Side-chain replacements in a nanobody against a DUF3396 domain protein

The target was a DUF3396 domain-containing protein from a Rhodocyclaceae bacterium: MSLLFRSEFCAALAPGRIELTRLAYGLRRRVEAWRRADLSPAAGDADGWRFVLEGLSSMLQGDRSVRGRLKVVLSSHWVRFQVIPWNPEIDSPAEFAGYARACFERVYGELASAWEIRFDEAPTGRGRMACAIDRELLEGISRVTRESGCRLAGVQPYLMHAFNPLAMPLGRRNFLFVLAEPGRVTLAAGNRGGWASVRNCSVDVDEAGLRALVERELNLLGGSGQPEVIIHAPRIAAEQLEGIAALGWKLVPAGGTSDYAMAWGTGAP

The starting nanobody, numbered sequentially along its chain, was: QVQLQESGGGLVQPGGSLRLSCAASGTIPSNSLLGWYRQAPGKERELVASIRGDYYRVYAESVEGRFTISRDNVKNTLYLQMNSLKPEDTAMYYCRDVTTDSWGQGTQVTVSS

Modelled complex:
């Protein structure tokens, strides 16, 4: 019995849209654009992840070639972020989980009771990135994946999917990572292996608007250190961003075509 | 018990166009998941495009921008408009109601000079 033909897939879920890529096994690994679904806004709410989950189910039912492990990437429309401050009085994982939930409850109140809260590791004394995702959404992804015969490899926010390949080259430097997607801009600052701030803005921007958001965030971070500004905006045409390149801020393209940029991320060719 | 019958295949030169039709013998719910699949000689059957209602369409990357799936609920007919045809599009094309796992008998498309 040969196991050499296993496949892995990445499904990126966003309002009105699903991008599916495949990791192809051959002489070397490469990402391939596989399927893309478009869902008409007339059929549901503009921010309705329930509608997009139905679309994922349809895509997997209709394409039996999608099997094996499936990673799911979620648009920032459906993720809330906080950097959880270090607290020396927190002594265990269970205490940290309670502290992180309290941080979300302070901002969002009772709405946070419906959320699952996940967080990364960070060095002692550094802030930790945390995200909150609707529990029903996560359960629905698991159910749809299982019913299709796939194994769910994980669910990851687009922010982390796009940033993680850039983390090693940045090392411990100060940075401001900016992720732009239709209707959303997320700005995440970090230094010395930890996170300092995150902001998830509901906005559609052109170049001038994006520049204004970045300049405001730089001002809020203060003058100490010069963060490296890194912008991933794969759905905005490169000619629309010429002025940003002239400012010395770095543009990171998608690893593949713009039509599959969310699923592809930033690291693989 | 709804039967599916494809038509519209044939021989066409590269760059040409064809329109495939899939007629259903009875009413198919407007929100059924319907699709076109193809099988080239020596290969496994693969998804080309699928549609659900008027709000969900998916395409294989290999046909994006060239093929368009559509549906006429009054005529109970599924269509595949195929433009800019290439020799690699040569295959038997099948219509499917994914919800009921019902298949048509297929129509041959051959793209050759």
């Amino acid at each position: 019995m040969s196991l050499l033909f296993r496949s892995e897939f990445c499904a990126a879920l966003a309002p009105g849209r699903i991008e599916l890529t495949r990791l192809a096994y051959g002489l070397r690994r490469r990402v391939e654009a596989w399927r893309r679904a478009d869902l008409s806004p007339a059929a549901g709410d503009a921010d309705g992840w329930r509608f997009v989950l139905e679309g994922l189910s349809s895509m997997l039912q209709g394409d039996r070639s999608v099997r094996g492990r499936l990673k799911v990437v979620l648009s920032s429309h459906w993720v809330r972020f906080q950097v959880i401050p270090w607290n020396p009085e927190i002594d265990s994982p269970a205490e940290f989980a309670g502290y992180a939930r309290a941080c979300f409850e302070r901002v969002y109140g009772e709405l946070a009771s419906a959320w699952e809260i996940r967080f990364d590791e960070a060095p002692t004394g550094r802030g930790r990135m945390a995200c909150a995702i609707d529990r029903e959404l996560l359960e629905g992804i698991s159910r749809v994946t299982r019913e299709s015969g796939c194994r769910l490899a994980g669910v990851q926010p687009y922010l982390m999917h796009a940033f993680n390949p850039l983390a090693m080259p940045l090392g411990r430097r100060n940075f401001l990572f900016v992720l732009a997607e239709p209707g959303r801009v997320t700005l995440a600052a970090g230094n010395r292996g930890g996170w300092a701030s995150v902001r998830n803005c509901s906005v559609d921007v052109d170049e001038a608007g994006l520049r204004a958001l970045v300049e405001r965030e730089l001002n809020l971070l203060g003058g100490s250190g010069q963060p490296e500004v890194i912008i991933h905006a794969p759905r905005i045409a490169a000619e629309q961003l010429e002025g940003i390149a002239a400012l010395g801020w770095k543009l990171v393209p998608a690893g593949g075509t713009s039509d599959y940029a969310m699923a592809w991320g930033t690291g693989a060719p | 018990q709804v039967q599916l019958q494809e038509s519209g295949g044939g021989l066409v030169q590269p760059g040409g166009s064809l329109r495939l039709s899939c007629a259903a013998s009875g009413t198919i719910p407007s929100n059924s998941l319907l699709g076109w699949y193809r099988q080239a000689p020596g290969k496994e059957r693969e998804l080309v495009a699928s549609i659900r209602g008027d709000y969900y369409r998916v395409y294989a990357e290999s046909v994006e921008g060239r093929f368009t799936i559509s549906r006429d609920n009054v005529k109970n007919t599924l269509y595949l408009q195929m433009n800019s045809l290439k020799p690699e599009d040569t295959a038997m094309y099948y219509c499917r109601d994914v919800t009921t796992d019902s298949w048509g008998q297929g129509t041959q498309v051959t793209v050759s000079s």

All structures and binding effects described here were computed, and none was measured.

1. Our calculations indicated that Y56→N with V98→L strongly disfavored complex formation. In the starting design, the first baseline, Y56 in the binder's CDR2 lay against target L39, G55 and S58 and hydrogen-bonded to the backbone of M59. Binder V98, in CDR3, touched target Q61 and G62. The variant had no reliable predicted placement, so its contacts could not be read. Asparagine is much smaller and more polar than tyrosine and probably covered this surface poorly, although the leucine may also have contributed.

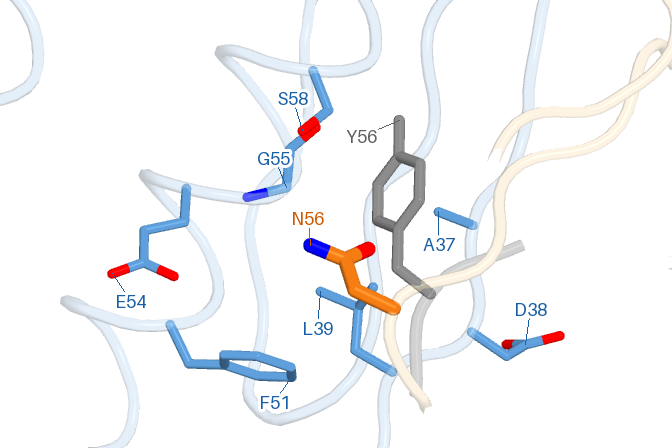
Y56→N near target L39, F51, G55 and S58, with the old side chain in gray, the new one in orange and target residues in blue. Each close-up shows one of several predicted models, with close polar atoms joined by dashes; the text counts only contacts that most of the models share.

2. For the binder carrying Y55→S and Y56→N, predicted association was far less favorable than for the baseline. Binder Y55 had rested on target F51 while forming a backbone hydrogen bond with target S40. Serine could in principle keep that bond, but it has no ring to offer F51. With two neighboring aromatic side chains gone, no dependable complex emerged.

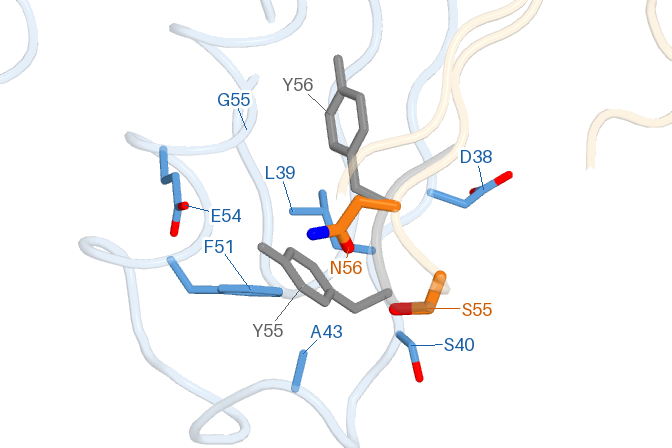
Y55→S and Y56→N overlaid on the baseline pose, near target L39, S40, F51 and G55.

3. Y56→K with V58→W was computed to be highly unfavorable, and the binder's position became uncertain. Lysine put a charge where the ring had met the nonpolar target L39. Binder V58 had sat against R36 and A37 on a target strand, where tryptophan may have been too bulky. Either replacement could have caused the loss.

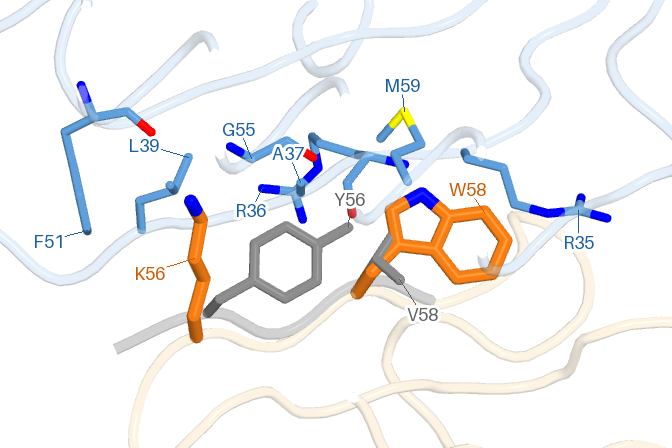
Y56→K and V58→W overlaid on the baseline pose, near target R36, A37, L39 and G55.

4. The calculations indicated that L33→T with Y56→T greatly weakened association. Binder L33, in CDR1, had leaned on S58 in the target helix. Threonine shortened both side chains, and the model found no convincing way to dock the variant. Every variant so far had removed the ring at binder position 56, which suggested that it mattered, though it was never changed alone.

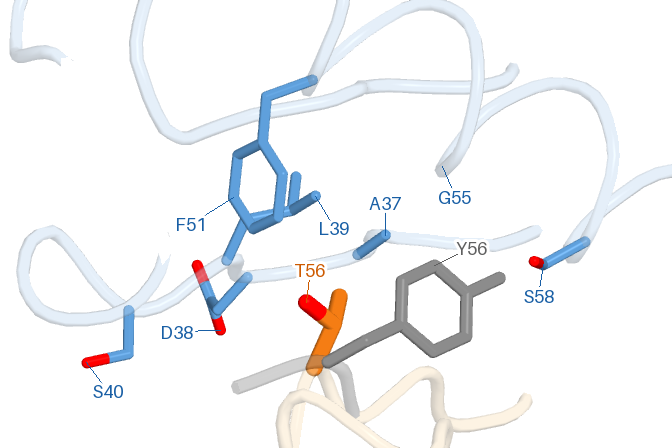
Y56→T overlaid on the baseline pose, near target A37, L39, G55 and S58.

5. With Y55→W and V98→I, predicted association was favored over the baseline. Binder W55 kept the backbone bond to target S40 and the contact with F51, and also reached L39, E54 and G55. The larger ring thus spanned the target's strand and helix, a plausible source of the gain. Binder I98 touched the same target residues as valine had, though its share could not be separated. Elsewhere, binder Y56 gained packing on target M59, and binder V58 shifted from target R36 to R35. Binder L47 lost contact with target D63, and binder R57 lost its backbone bond to target D38. This variant became the baseline.

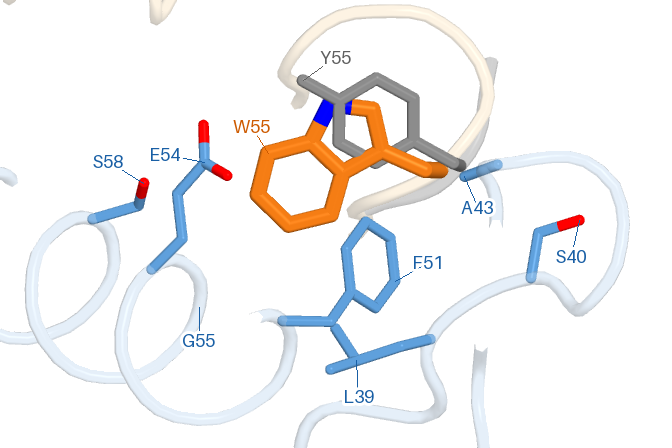
Y55→W among target L39, S40, F51, E54 and G55.

6. Y56→F with T99→D was favorable in the prediction. Without the hydroxyl, binder F56 gave up the hydrogen bond to the backbone of target M59, but it still packed against L39, G55, S58 and M59 and added A37. The ring therefore seemed more important than the hydroxyl in this largely nonpolar site. In CDR3, binder T99 had made no lasting contact, whereas D99 hydrogen-bonded to target Q61, whose amide can donate to a carboxylate. Binder R52 also bonded to Q61, binder R57 recovered its bond to target D38, and binder V58 returned from target R35 to R36. Both replacements entered the baseline, and neither could be given sole credit.

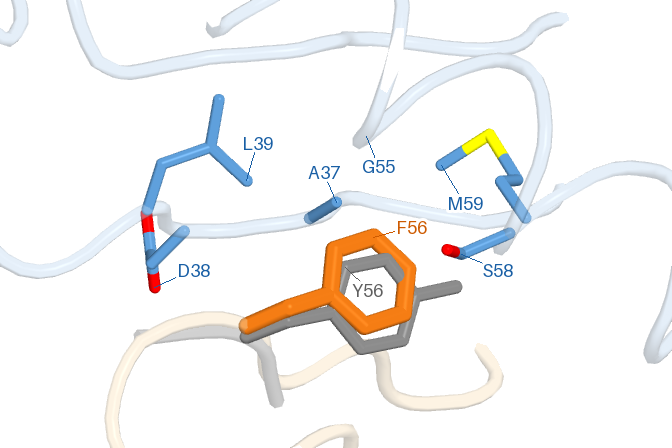
Y56→F among target A37, L39, G55, S58 and M59.

7. Our calculations indicated that R52→F with F56→W strongly disfavored the complex, leaving no trustworthy pose. Binder R52, in CDR2, had hydrogen-bonded to target S58 and Q61, which a phenylalanine side chain cannot do. Tryptophan kept position 56 aromatic but may have overfilled the space beside target L39 and G55.

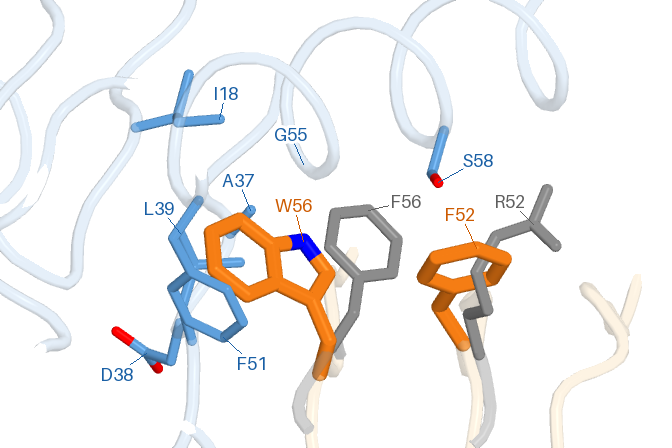
R52→F and F56→W overlaid on the baseline pose, near target A37, L39, G55 and S58.

8. For the binder carrying L33→K and R52→K, modelled association fell far below the baseline, and no clear binding arrangement was found. Binder L33 had by now been touching both S58 and Q61, the target residues to which R52 bonded. Lysine preserved the charge at position 52 but lacked arginine's broad, planar set of hydrogen-bond donors. A second lysine at position 33 may have made matters worse by placing like charges close together.

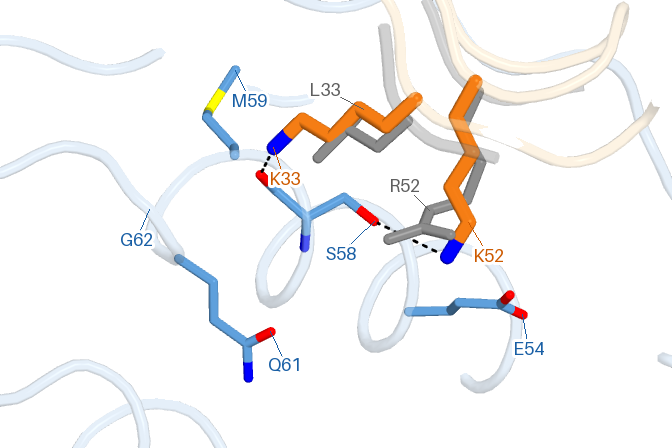
L33→K and R52→K near target E54, S58, Q61 and G62.

9. R52→N with D99→N was predicted to be unfavorable, though less severely, and the complex remained defined. Binder N52 still hydrogen-bonded to target S58 but no longer to Q61, and binder N99 only grazed Q61. Framework L47 gained contacts with target R35 and D63, and framework E64 with target R36, without making up the difference. The loss of hydrogen bonding to Q61 was a likely explanation, and the baseline was retained.

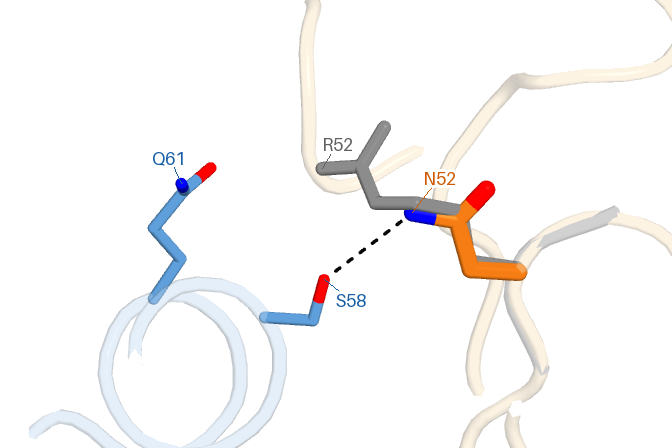
R52→N beside target S58 and Q61.

10. The calculations indicated that F56→Y with R57→M substantially disfavored complex formation. Binder Y56 regained its bond to the backbone of target M59 and lost contact with A37. Binder M57 merely brushed target R36, A37 and D38, without the backbone bond that R57 had made to D38. Further along, binder Y59 lost its backbone bond to target R36, binder A60 left target R35, and binder V58 shifted from R36 to R35. Tyrosine had been tolerated in earlier baselines, so loosened pairing between CDR2 and the target strand seemed the likelier cause. Even a backbone contact can depend on which side chains hold the segment in shape.

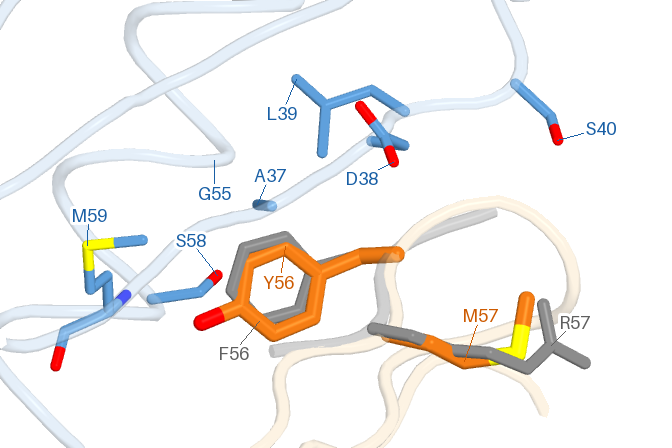
F56→Y and R57→M near target A37, D38, L39 and M59.

11. With W55→G and R57→N, predicted association was much poorer than the baseline's, and the binder could not be placed with confidence. Glycine removed the ring that had covered target L39, F51, E54 and G55, and it probably made CDR2 more flexible. Both replaced residues had also made backbone bonds to the target, at S40 and D38, so packing and strand pairing may have suffered together.

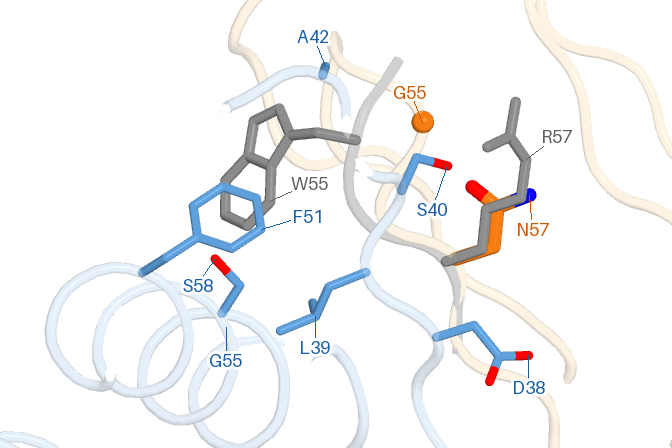
W55→G and R57→N overlaid on the baseline pose, near target D38, L39, S40 and F51.

12. L33→F with R52→S was strongly unfavorable by computation and gave no credible complex. Serine can form hydrogen bonds, but it was probably too short to span target S58 and Q61 as arginine had. Phenylalanine kept binder position 33 nonpolar, yet its rigid ring may have fitted the helix surface less well than leucine.

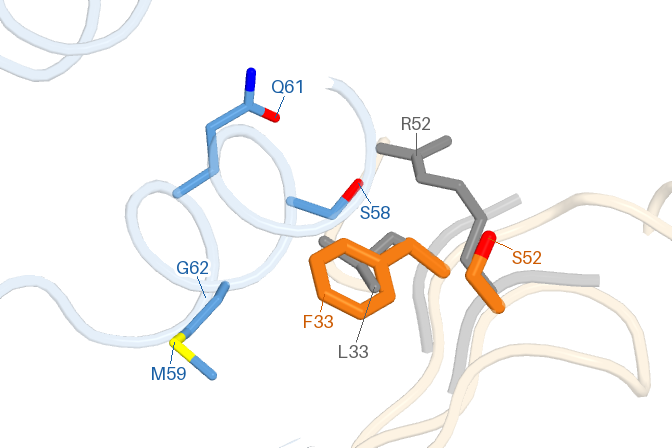
L33→F and R52→S near target S58, Q61 and G62.

13. Our calculations indicated that L33→N with R52→M sharply disfavored association, with the pose again unresolved. Methionine offered much of arginine's length without its hydrogen-bond donors, while asparagine made the leucine contact polar. Length alone apparently did not suffice opposite target S58 and Q61, although the effects of the two replacements could not be separated.

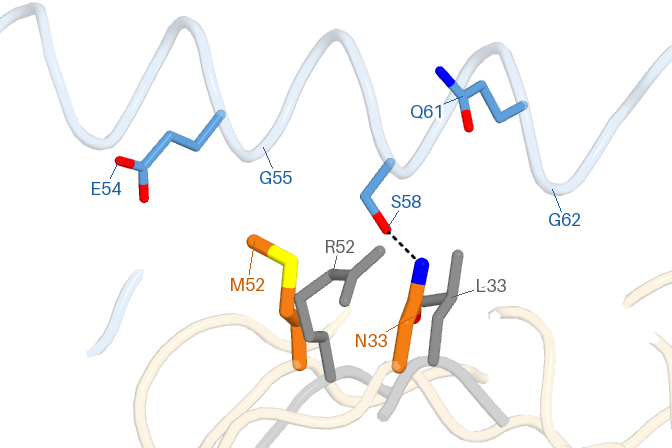
L33→N and R52→M near target E54, S58, Q61 and G62.

14. For the binder carrying F56→S and D99→H, association was predicted to be far weaker than for the baseline. No reliable pose was available to inspect. Serine would leave much of the site formed by target A37, L39, G55, S58 and M59 empty, in keeping with the earlier losses on removing this ring. Histidine also displaced the carboxylate that had bonded to target Q61.

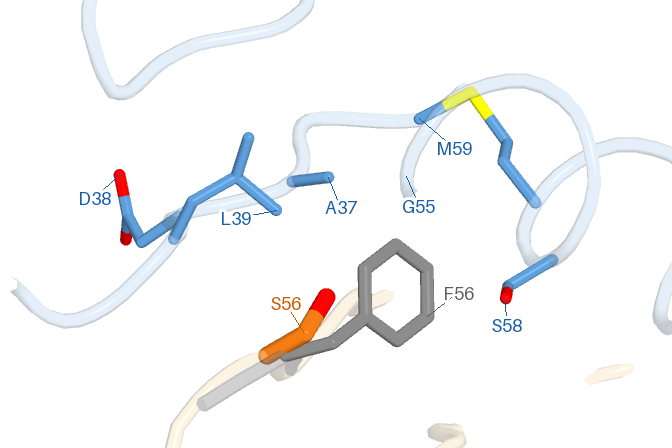
F56→S overlaid on the baseline pose, near target A37, L39, G55, S58 and M59.

15. D54→R with V58→E came out as favorable in the model. Binder position 54 only skimmed target S40 with either side chain, so its contacts explained little. Binder E58 kept valine's contact with target A37, gave up packing on R36 and formed a salt bridge with R35. Binder L47 gained a backbone hydrogen bond to target R35 and packed against R35 and G62, while binder A60 lost its contact with R35. An acid suited this arginine-bearing stretch of strand and was the more evident explanation, though it was not tested alone. Both replacements were carried into the baseline.

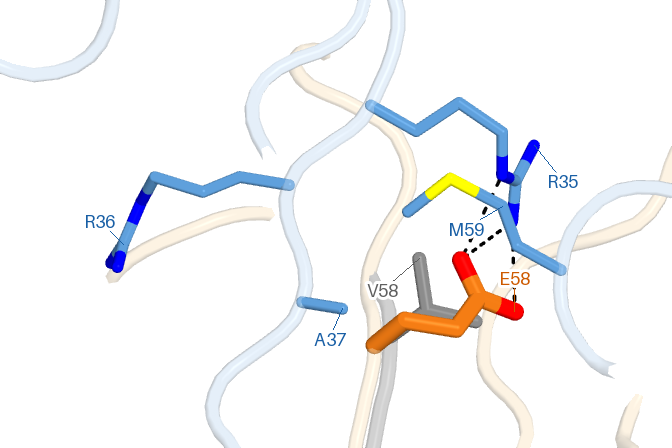
V58→E near target R35, R36 and A37.

16. The calculations indicated that R52→E with Y59→D heavily disfavored complex formation, and no dependable placement remained. Glutamate reversed the charge of the residue that had bonded to target S58 and Q61, and it may have been repelled by the nearby target E54. Aspartate, which tends to be a poor strand former, may have disturbed the backbone bond between binder position 59 and target R36.

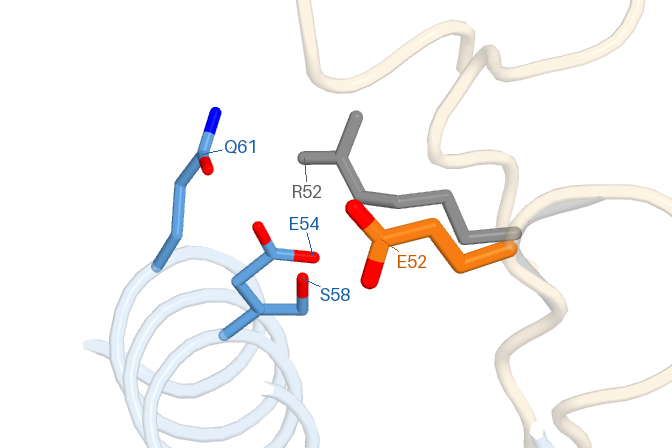
R52→E overlaid on the baseline pose, near target E54, S58 and Q61.

The best design overall was variant 15, which had accumulated D54→R, Y55→W, Y56→F, V58→E, V98→I and T99→D. It was predicted to bind far better than the starting nanobody, with a confidently modelled interface.

Its sequence was: QVQLQESGGGLVQPGGSLRLSCAASGTIPSNSLLGWYRQAPGKERELVASIRGRWFREYAESVEGRFTISRDNVKNTLYLQMNSLKPEDTAMYYCRDIDTDSWGQGTQVTVSS

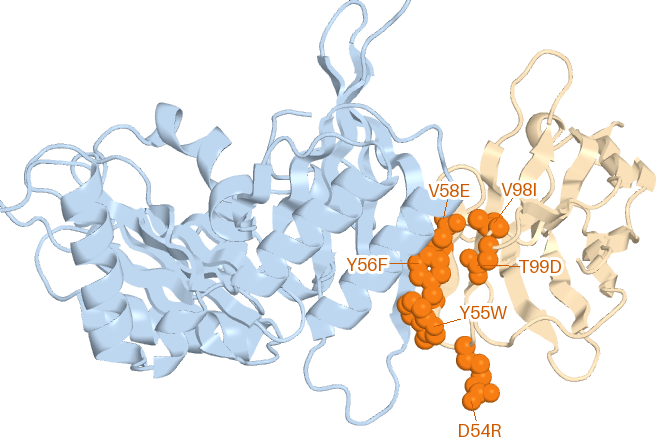
The whole final complex, with the target in pale blue, the binder in pale orange and side chains that differ from the start as orange spheres.

The predictions favored a binder that paired with the target strand while covering the adjacent helix. Along the strand, binder W55, R57, Y59 and E61 made backbone bonds to target S40, D38, R36 and W34, respectively. Acidic side chains at binder positions 58 and 64 met target R35 and R36. Between strand and helix, the favored designs had a large aromatic residue at binder position 55, over target L39 and F51, and a six-membered ring at 56, with phenylalanine in the best design.

On the helix, the predictions favored arginine at binder position 52 and aspartate at 99 for hydrogen bonds, R52 to target S58 and both to Q61. Aliphatic residues at binder positions 33 and 98 packed alongside, and framework Y37 and L47, which were never varied, held target G62. The changes to avoid were small or polar side chains at 55 or 56, tryptophan at 56 or 58, and the replacement of L33, R52, R57 or Y59. Since every variant changed two residues, these computed preferences were firmest where they recurred, above all for the ring at 56 and the arginine at 52.